Scientist: The target is the sulfur carrier protein ThiS from Gammaproteobacteria, with this sequence: MKIQVNEQVVEVADNTNIERLLLQLDKPLMGSAVAVNQEVITRSQWESYIINEGDNISLFQAIAGG

The starting antibody Fv is: VH: EVQLLQSGAELVRPGALVKLSCKASGFTITDYYIHWVKQRPEQGLEWFGWILPEGGVTIYDPKFQGKASITADTSSNTAYLQLSSLTSEDTAVYYCAGAEDGELYIEYWGQGTSVTVSS VL: DVLMTQTPLSLPVSLGDQASISCRSSQSLLKSNGNYEVEWYLQKPGQSPKLLIYKASNRASGVPDRFSGSGSGTDFTLKISRVEAEDLGVYYCFQSNKLPPTFGGGTKLEIK

Backbone model:
């Protein structure tokens, strides 16, 4: 199925949850925040939140120190 | 017994930078989202960002990106708000506020810090 | 951004009256899990805001049962069954469902 992640089209398997998406995109679980269709999904919900086709996902990352 | 204690009032000039602190007691800030909320004189409340101190991720209202920088120091149990390039529009009371991890509603509020930008 | 429109802006009441404050959102606030993240806060003069109602209808700890919240979709209501002097101040609705979270403009409850 196709979704958007930070305005880029990404293809994921059916029944992908948010945690699996972060792993597929090589994003740190502890340094990330996620919104789906502008709705914040808290970290405790990532394993149970099933992504739907056409979802608009925003990923937020902690800024690495410089 | 949960408290958020904010730093004292600031009187600053336009163009200056100020860093406000928000020290938690009775809880560990890594178990919370720490929000920041602005209230201009005789005006309403305006949310502008939060940090999840565990991991350090922040989300800002786009209107405040570049103006505000939210950080946390988990070893001192303190969150910070830095405001840059201050103008009269930044004169306000700034609140820090806490929501338990996994919850989105704000439950605990600091007492607020008054920032006055005066030339 | 979700616009939260509160009415009325000012609500003069007599002690013991019922009071009703409306908050309307510019888009549905129904979450994917079927719940609402809509809150009500009271800010008394010279104080920081305090949580009254969370998730549209749940009273926070220590909040008297004369306060109740209700609503769905785009329409949310805070009711006070018998206004007391300690209830005076400005009431704000807040949505934490959609980014960015937004407050309503406030409703000032005052004794006439």
């Amino acid at each position: 199925m196709k979704i958007q992640v930070n305005e880029q089209v990404v293809e994921v398997a059916d029944n992908t949850n948010i945690e699996r998406l972060l792993l597929q995109l090589d994003k740190p679980l502890m340094g990330s925040a996620v919104a789906v269709n502008q709705e914040v999904i808290t970290r405790s919900q990532w394993e149970s939140y099933i992504i739907n086709e056409g979802d608009n996902i925003s990923l937020f990352q902690a800024i690495a120190g410089g | 017994e949960v408290q958020l204690l904010q730093s004292g009032a600031e009187l600053v000039r336009p163009g200056a930078l100020v860093k406000l602190s928000c020290k938690a007691s009775g809880f560990t800030i890594t178990d919370y989202y720490i929000h920041w909320v602005k209230q201009r004189p005789e005006q309403g409340l305006e949310w502008f960002g939060w940090i999840l101190p565990e991991g350090g991720v922040t989300i800002y209202d786009p209107k405040f990106q570049g103006k505000a920088s939210i950080t946390a120091d988990t070893s001192s149990n303190t969150a910070y708000l830095q405001l840059s390039s201050l103008t009269s529009e930044d004169t306000a009371v700034y609140y820090c506020a806490g929501a338990e991890d996994g919850e989105l509603y704000i439950e605990y509020w600091g007492q607020g810090t008054s920032v006055t930008v005066s030339s | 951004d979700v616009l939260m429109t509160q009415t009325p802006l000012s609500l003069p009441v007599s002690l013991g009256d019922q009071a009703s404050i409306s908050c309307r959102s510019s888009q549905s606030l129904l979450k994917s899990n079927g719940n609402y993240e809509v809150e009500w806060y009271l800010q008394k003069p010279g104080q920081s805001p305090k949580l009254l109602i969370y998730k549209a209808s749940n009273r926070a700890s220590g909040v008297p049962d004369r306060f109740s919240g209700s609503g769905s979709g785009t329409d949310f209501t805070l009711k006070i069954s018998r206004v007391e002097a300690e209830d005076l101040g400005v009431y704000y609705c807040f949505q934490s469902n959609k980014l960015p979270p937004t407050f309503g403009g406030g409703t000032k409850l005052e004794i006439k």

How does it sit?

Colleague: Every structure and binding effect here is computed, and none is measured. Numbering runs sequentially along each chain. In heavy CDR-H2, Val57 and Ile59 cover a patch around target Phe60, while Leu52 lies against target Arg43. Heavy Glu54 and Asp101 form salt bridges to that arginine, and heavy Leu104 rests on target Val40 and Thr42. Light Lys31, Ser32, Lys98 and Leu99 meet the target loop around Gln38 and Glu39.

Scientist: What does heavy Leu52→Pro do?

Colleague: It is predicted to be very damaging. Leucine leans on target Arg43, but proline yields no reliable pose, so its contacts are unknown. Its rigid ring may distort CDR-H2.

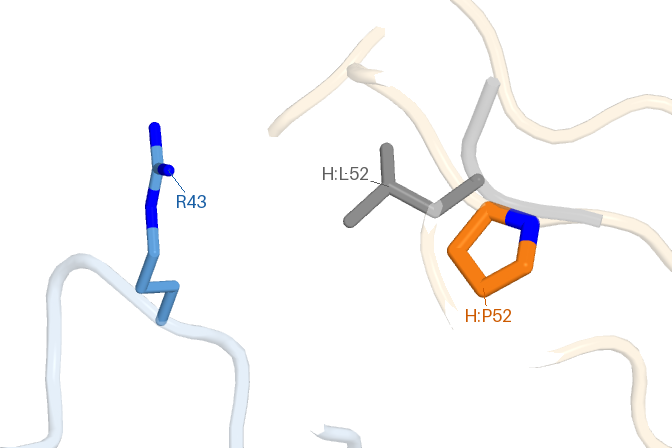
Heavy Leu52→Pro beside target Arg43, with the old side chain gray, the new one orange and the target blue. Throughout, dashed lines are the polar contacts of just the one model drawn; the text counts only contacts that most of the models share.

Scientist: And heavy Leu104→His, in CDR-H3?

Colleague: Computed binding goes down. Histidine still touches target Val40 and hydrogen-bonds to its backbone, but gives up Thr42, and light Ser32 loses a bond to target Glu39. A nonpolar side chain spanning Val40 and Thr42 probably fits better.

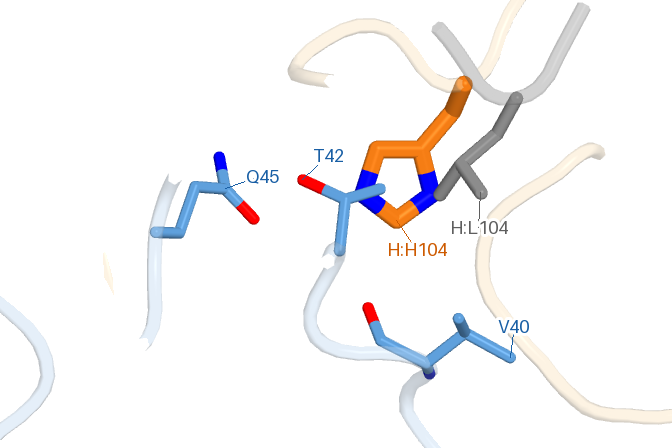
Heavy Leu104→His with target Val40, Thr42 and Gln45.

Scientist: How about heavy Asp101→Glu with light Val38→Ile?

Colleague: That design ranks better and becomes the parent sequence. The longer acid trades the salt bridge with target Arg43 for a hydrogen bond to its backbone. Heavy Glu54 gains a backbone hydrogen bond with Arg43 too, while heavy Tyr33 eases off target Thr42. Light position 38 makes no lasting contact either way. Glutamate's reach may help, but the swaps cannot be separated.

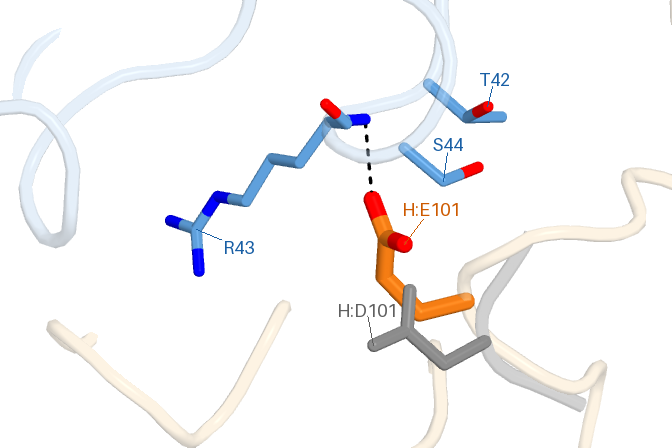
Heavy Asp101→Glu with target Thr42, Arg43 and Ser44.

Scientist: What comes of heavy Tyr33→Thr plus heavy Glu101→Ser?

Colleague: The pair scores below the parent sequence. Tyrosine grazes target Val40, Thr42 and Arg43, and glutamate bonds to the Arg43 backbone, whereas neither replacement holds a contact. Heavy Leu52 also leaves Arg43. The shorter side chains seem unable to span the gap.

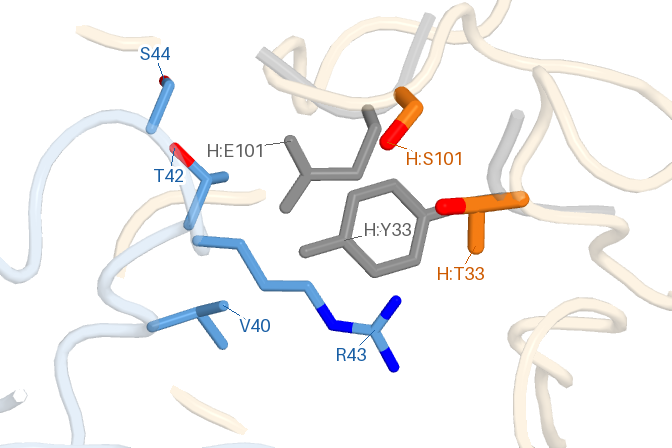
Heavy Glu101→Ser and Tyr33→Thr with target Val40, Thr42, Arg43 and Ser44.

Scientist: Take heavy Gly56→Ser and heavy Ile59→Leu.

Colleague: This design ranks worse. Serine, like glycine, only brushes target Ala62, and leucine has a lighter touch on target Phe60 than isoleucine. Heavy Val57 loses target Ala33, and heavy Leu52 loses target Arg43. Either the shifted branch point or the loss of glycine's flexibility could unsettle the loop.

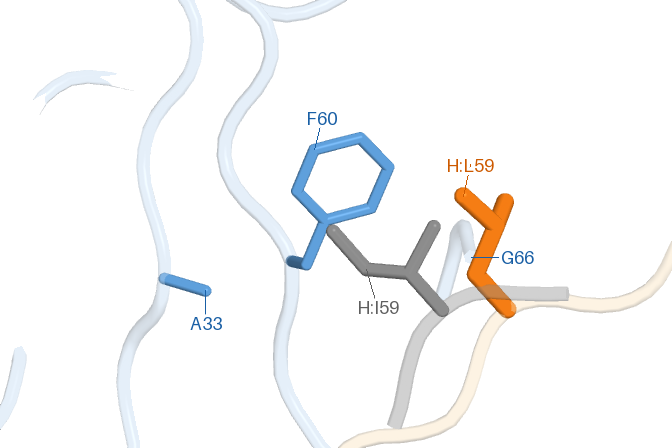
Heavy Ile59→Leu with target Ala33, Phe60 and Gly66.

Scientist: And heavy Gly55→Asn with light Ser32→Tyr?

Colleague: Computed binding falls sharply. Asparagine turns a faint touch on target Met30 and Gly31 into close contact, with a bond to the Met30 backbone. Tyrosine reaches target Ile41, Gln45 and Tyr49, but forfeits serine's hydrogen bonds to Glu39. Heavy Leu52 and Glu54 also lose contacts with target Arg43. The added bulk may displace more useful interactions.

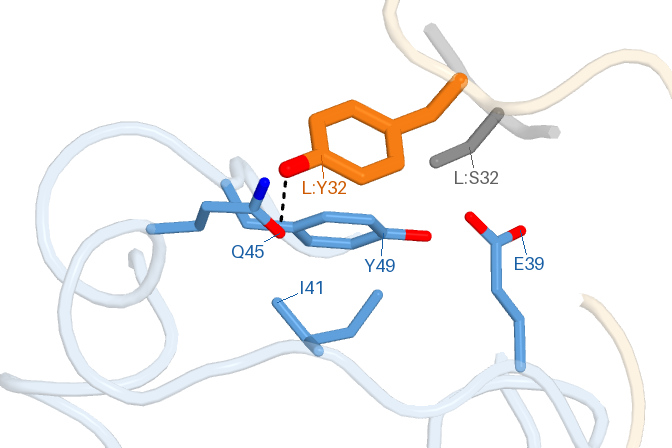
Light Ser32→Tyr with target Glu39, Ile41, Gln45 and Tyr49.

Scientist: What about heavy Ile59→Val and light Lys31→Asn?

Colleague: Together they are predicted to be advantageous, and both enter the parent sequence. Valine keeps isoleucine's contact with target Phe60. Light Lys31 by now only skims target Glu39, as does asparagine. Such similar contacts don't explain the gain or show which swap supplies it.

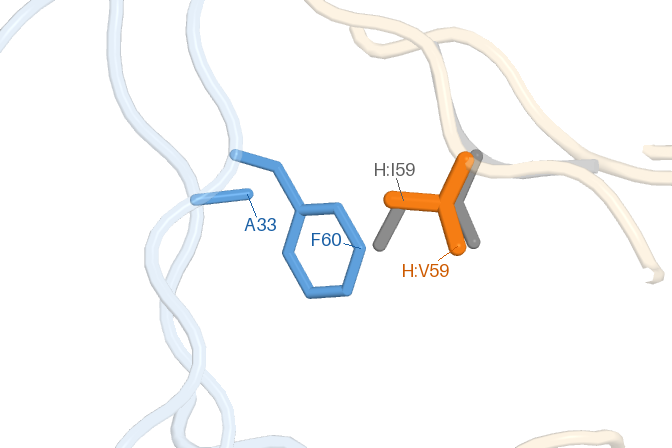
Heavy Ile59→Val with target Ala33 and Phe60.

Scientist: How does light Pro101→Leu fare, in CDR-L3?

Colleague: Computed binding goes up, so the parent sequence takes this swap too. Neither residue stays in touch with the target. Elsewhere, heavy Glu101 settles against target Thr42 and light Lys98 loosens from target Gln38. The effect is presumably indirect, perhaps through the loop's shape or how the two chains meet.

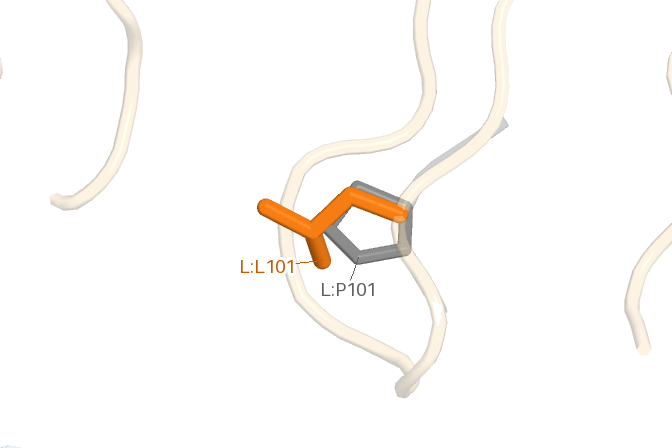
Light Pro101→Leu, with no target residue near enough to draw.

Scientist: And light Asn97→Thr with light Lys98→Ala?

Colleague: That scores below the parent sequence. Asparagine bonds to the backbone of target Val40 through both its main chain and its side chain, and threonine keeps only the first. Lysine grazes target Gln38 and Glu39, alanine just Gln38. Heavy Glu101 also loses target Thr42. The missing amide is a plausible cause, though it isn't isolated.

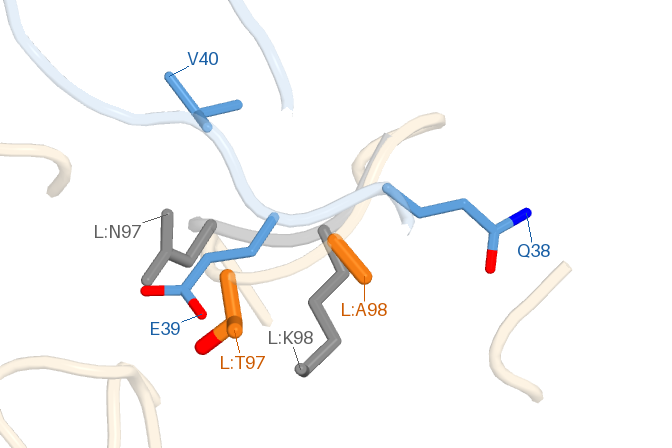
Light Asn97→Thr and Lys98→Ala with target Gln38, Glu39 and Val40.

Scientist: Consider heavy Gly56→Val and light Ser32→Leu.

Colleague: The combination is predicted to be highly damaging. Valine presses on target Ala62, which glycine hardly meets. Leucine keeps the main-chain bond to target Glu39 but has no hydroxyl for the second bond. Heavy Leu52 loses target Arg43, and heavy Glu54 exchanges its backbone bond there for a salt bridge. A strained CDR-H2 and the lost hydroxyl could both contribute.

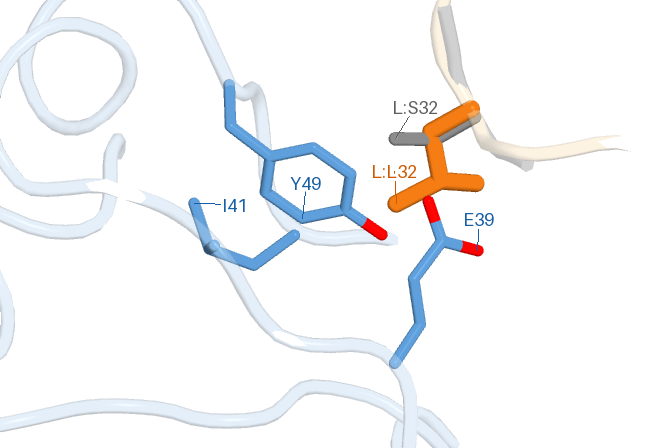
Light Ser32→Leu with target Glu39, Ile41 and Tyr49.

Scientist: What happens with light Gln27→Leu?

Colleague: It is predicted to be tolerated, ranking about level, and the parent sequence stays as it is. Neither side chain in this CDR-L1 position engages the target, which probably explains the indifference.

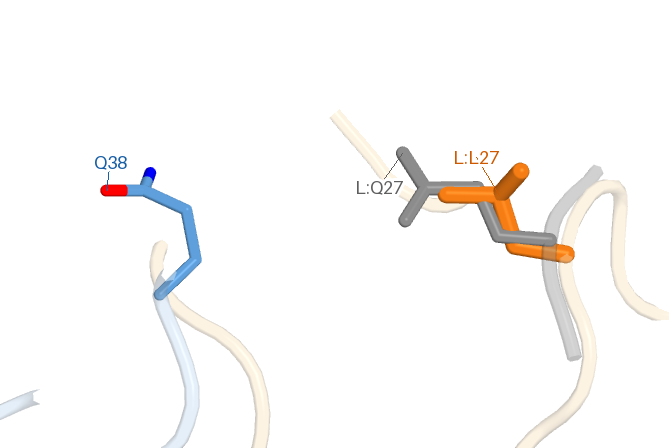
Light Gln27→Leu with target Gln38.

Scientist: And heavy Trp50→Arg with light Asn97→Ser?

Colleague: The design ranks far worse. Tryptophan now rests on target Ala33, while arginine only skims Ala33 and Val40. Serine drops asparagine's side-chain bond to the Val40 backbone. Heavy Glu101 gains a salt bridge to target Arg43, but loses its backbone bond and close fit there. A charge may sit poorly on this nonpolar patch, although either swap could be responsible.

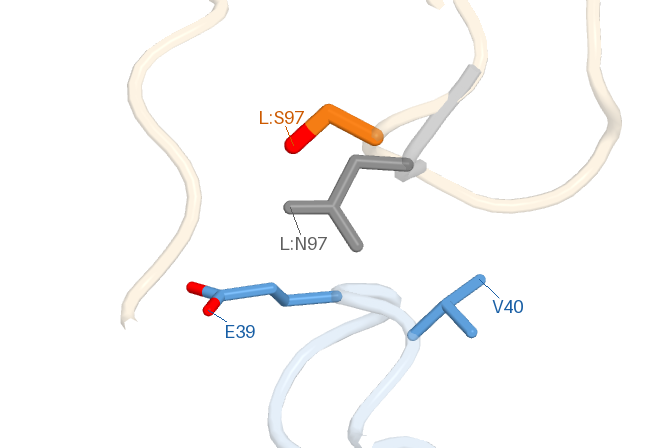
Light Asn97→Ser with target Glu39 and Val40.

Scientist: What does light Asn33→Thr change?

Colleague: Computed binding is essentially unchanged, and the swap isn't kept. Asparagine hydrogen-bonds to target Gln45, which threonine scarcely reaches, so that bond appears dispensable.

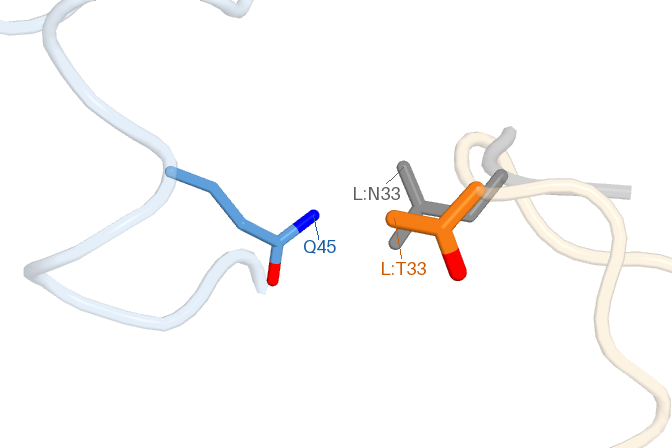
Light Asn33→Thr with target Gln45.

Scientist: How about heavy Val57→Ile and light Asn31→Arg?

Colleague: They score far below the parent sequence. Isoleucine retains target Ser32, Ala33 and Phe60, trading Gln61 for Gly31. Arginine adds a salt bridge to target Glu39 and a bond to the Val40 backbone, but light Asn97 loses its own side-chain bond there. The larger residues may crowd an already close fit.

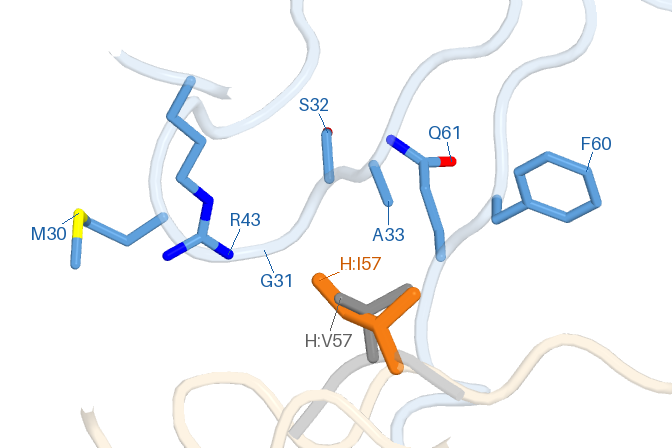
Heavy Val57→Ile with target Met30, Gly31, Ser32, Ala33, Arg43, Phe60 and Gln61.

Scientist: And heavy Val57→Leu?

Colleague: Computed binding drops steeply. Leucine keeps valine's contacts and adds target Gly31 and Ala62. However, heavy Trp50 leaves target Ala33, and heavy Glu54 again exchanges its backbone bond with target Arg43 for a salt bridge. This single swap suggests the site suits valine's size, with extra bulk shifting its neighbors.

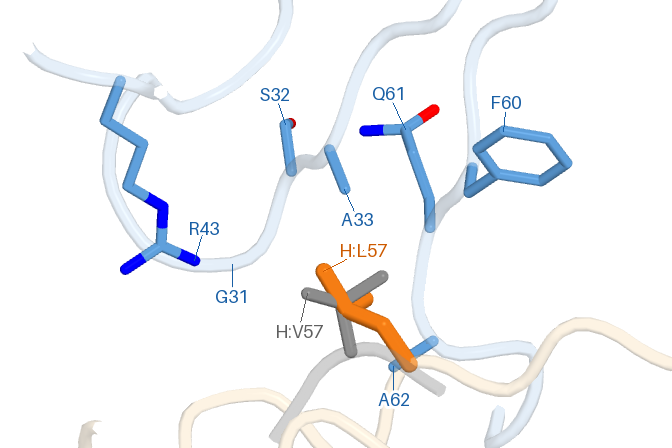
Heavy Val57→Leu with target Gly31, Ser32, Ala33, Arg43, Phe60, Gln61 and Ala62.

Scientist: Which design is best overall?

Colleague: The one carrying heavy Ile59→Val and Asp101→Glu with light Lys31→Asn, Val38→Ile and Pro101→Leu. It ranks far better than the start, and its predicted interface is confident. Its sequence is: VH: EVQLLQSGAELVRPGALVKLSCKASGFTITDYYIHWVKQRPEQGLEWFGWILPEGGVTVYDPKFQGKASITADTSSNTAYLQLSSLTSEDTAVYYCAGAEEGELYIEYWGQGTSVTVSS VL: DVLMTQTPLSLPVSLGDQASISCRSSQSLLNSNGNYEIEWYLQKPGQSPKLLIYKASNRASGVPDRFSGSGSGTDFTLKISRVEAEDLGVYYCFQSNKLPLTFGGGTKLEIK

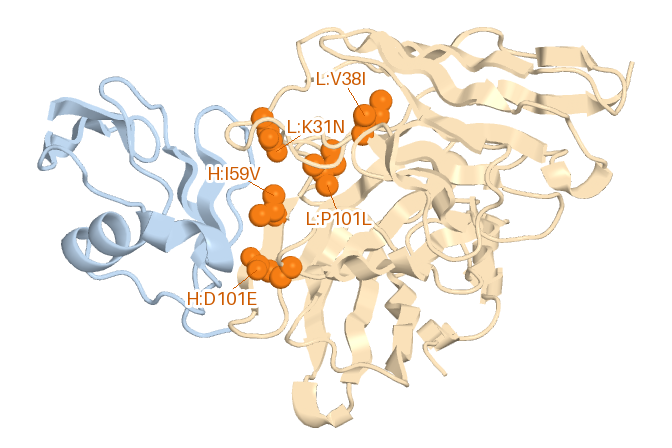
The final complex, with the target pale blue, the binder pale orange and side chains that differ from the start as orange spheres.

Scientist: So what does this target want from a binder?

Colleague: The predictions favor a close nonpolar fit: compact valines at heavy 57 and 59 against target Phe60, heavy Trp50 on target Ala33, heavy Leu52 along target Arg43, and heavy Leu104 over target Val40 and Thr42. They also favor hydrogen bonds to the target's 38–43 stretch, from heavy Glu54 and Glu101, light Ser32 and Asn97, and the main chain of light Leu99. Light Leu101 seems to help indirectly.

They disfavor proline at heavy 52, histidine at heavy 104 and extra bulk at heavy 57. On evidence from paired swaps only, they also argue against replacing heavy Gly55, heavy Gly56, light Ser32 or light Asn97. Added contacts and salt bridges often come with lower predicted binding when they displace existing interactions.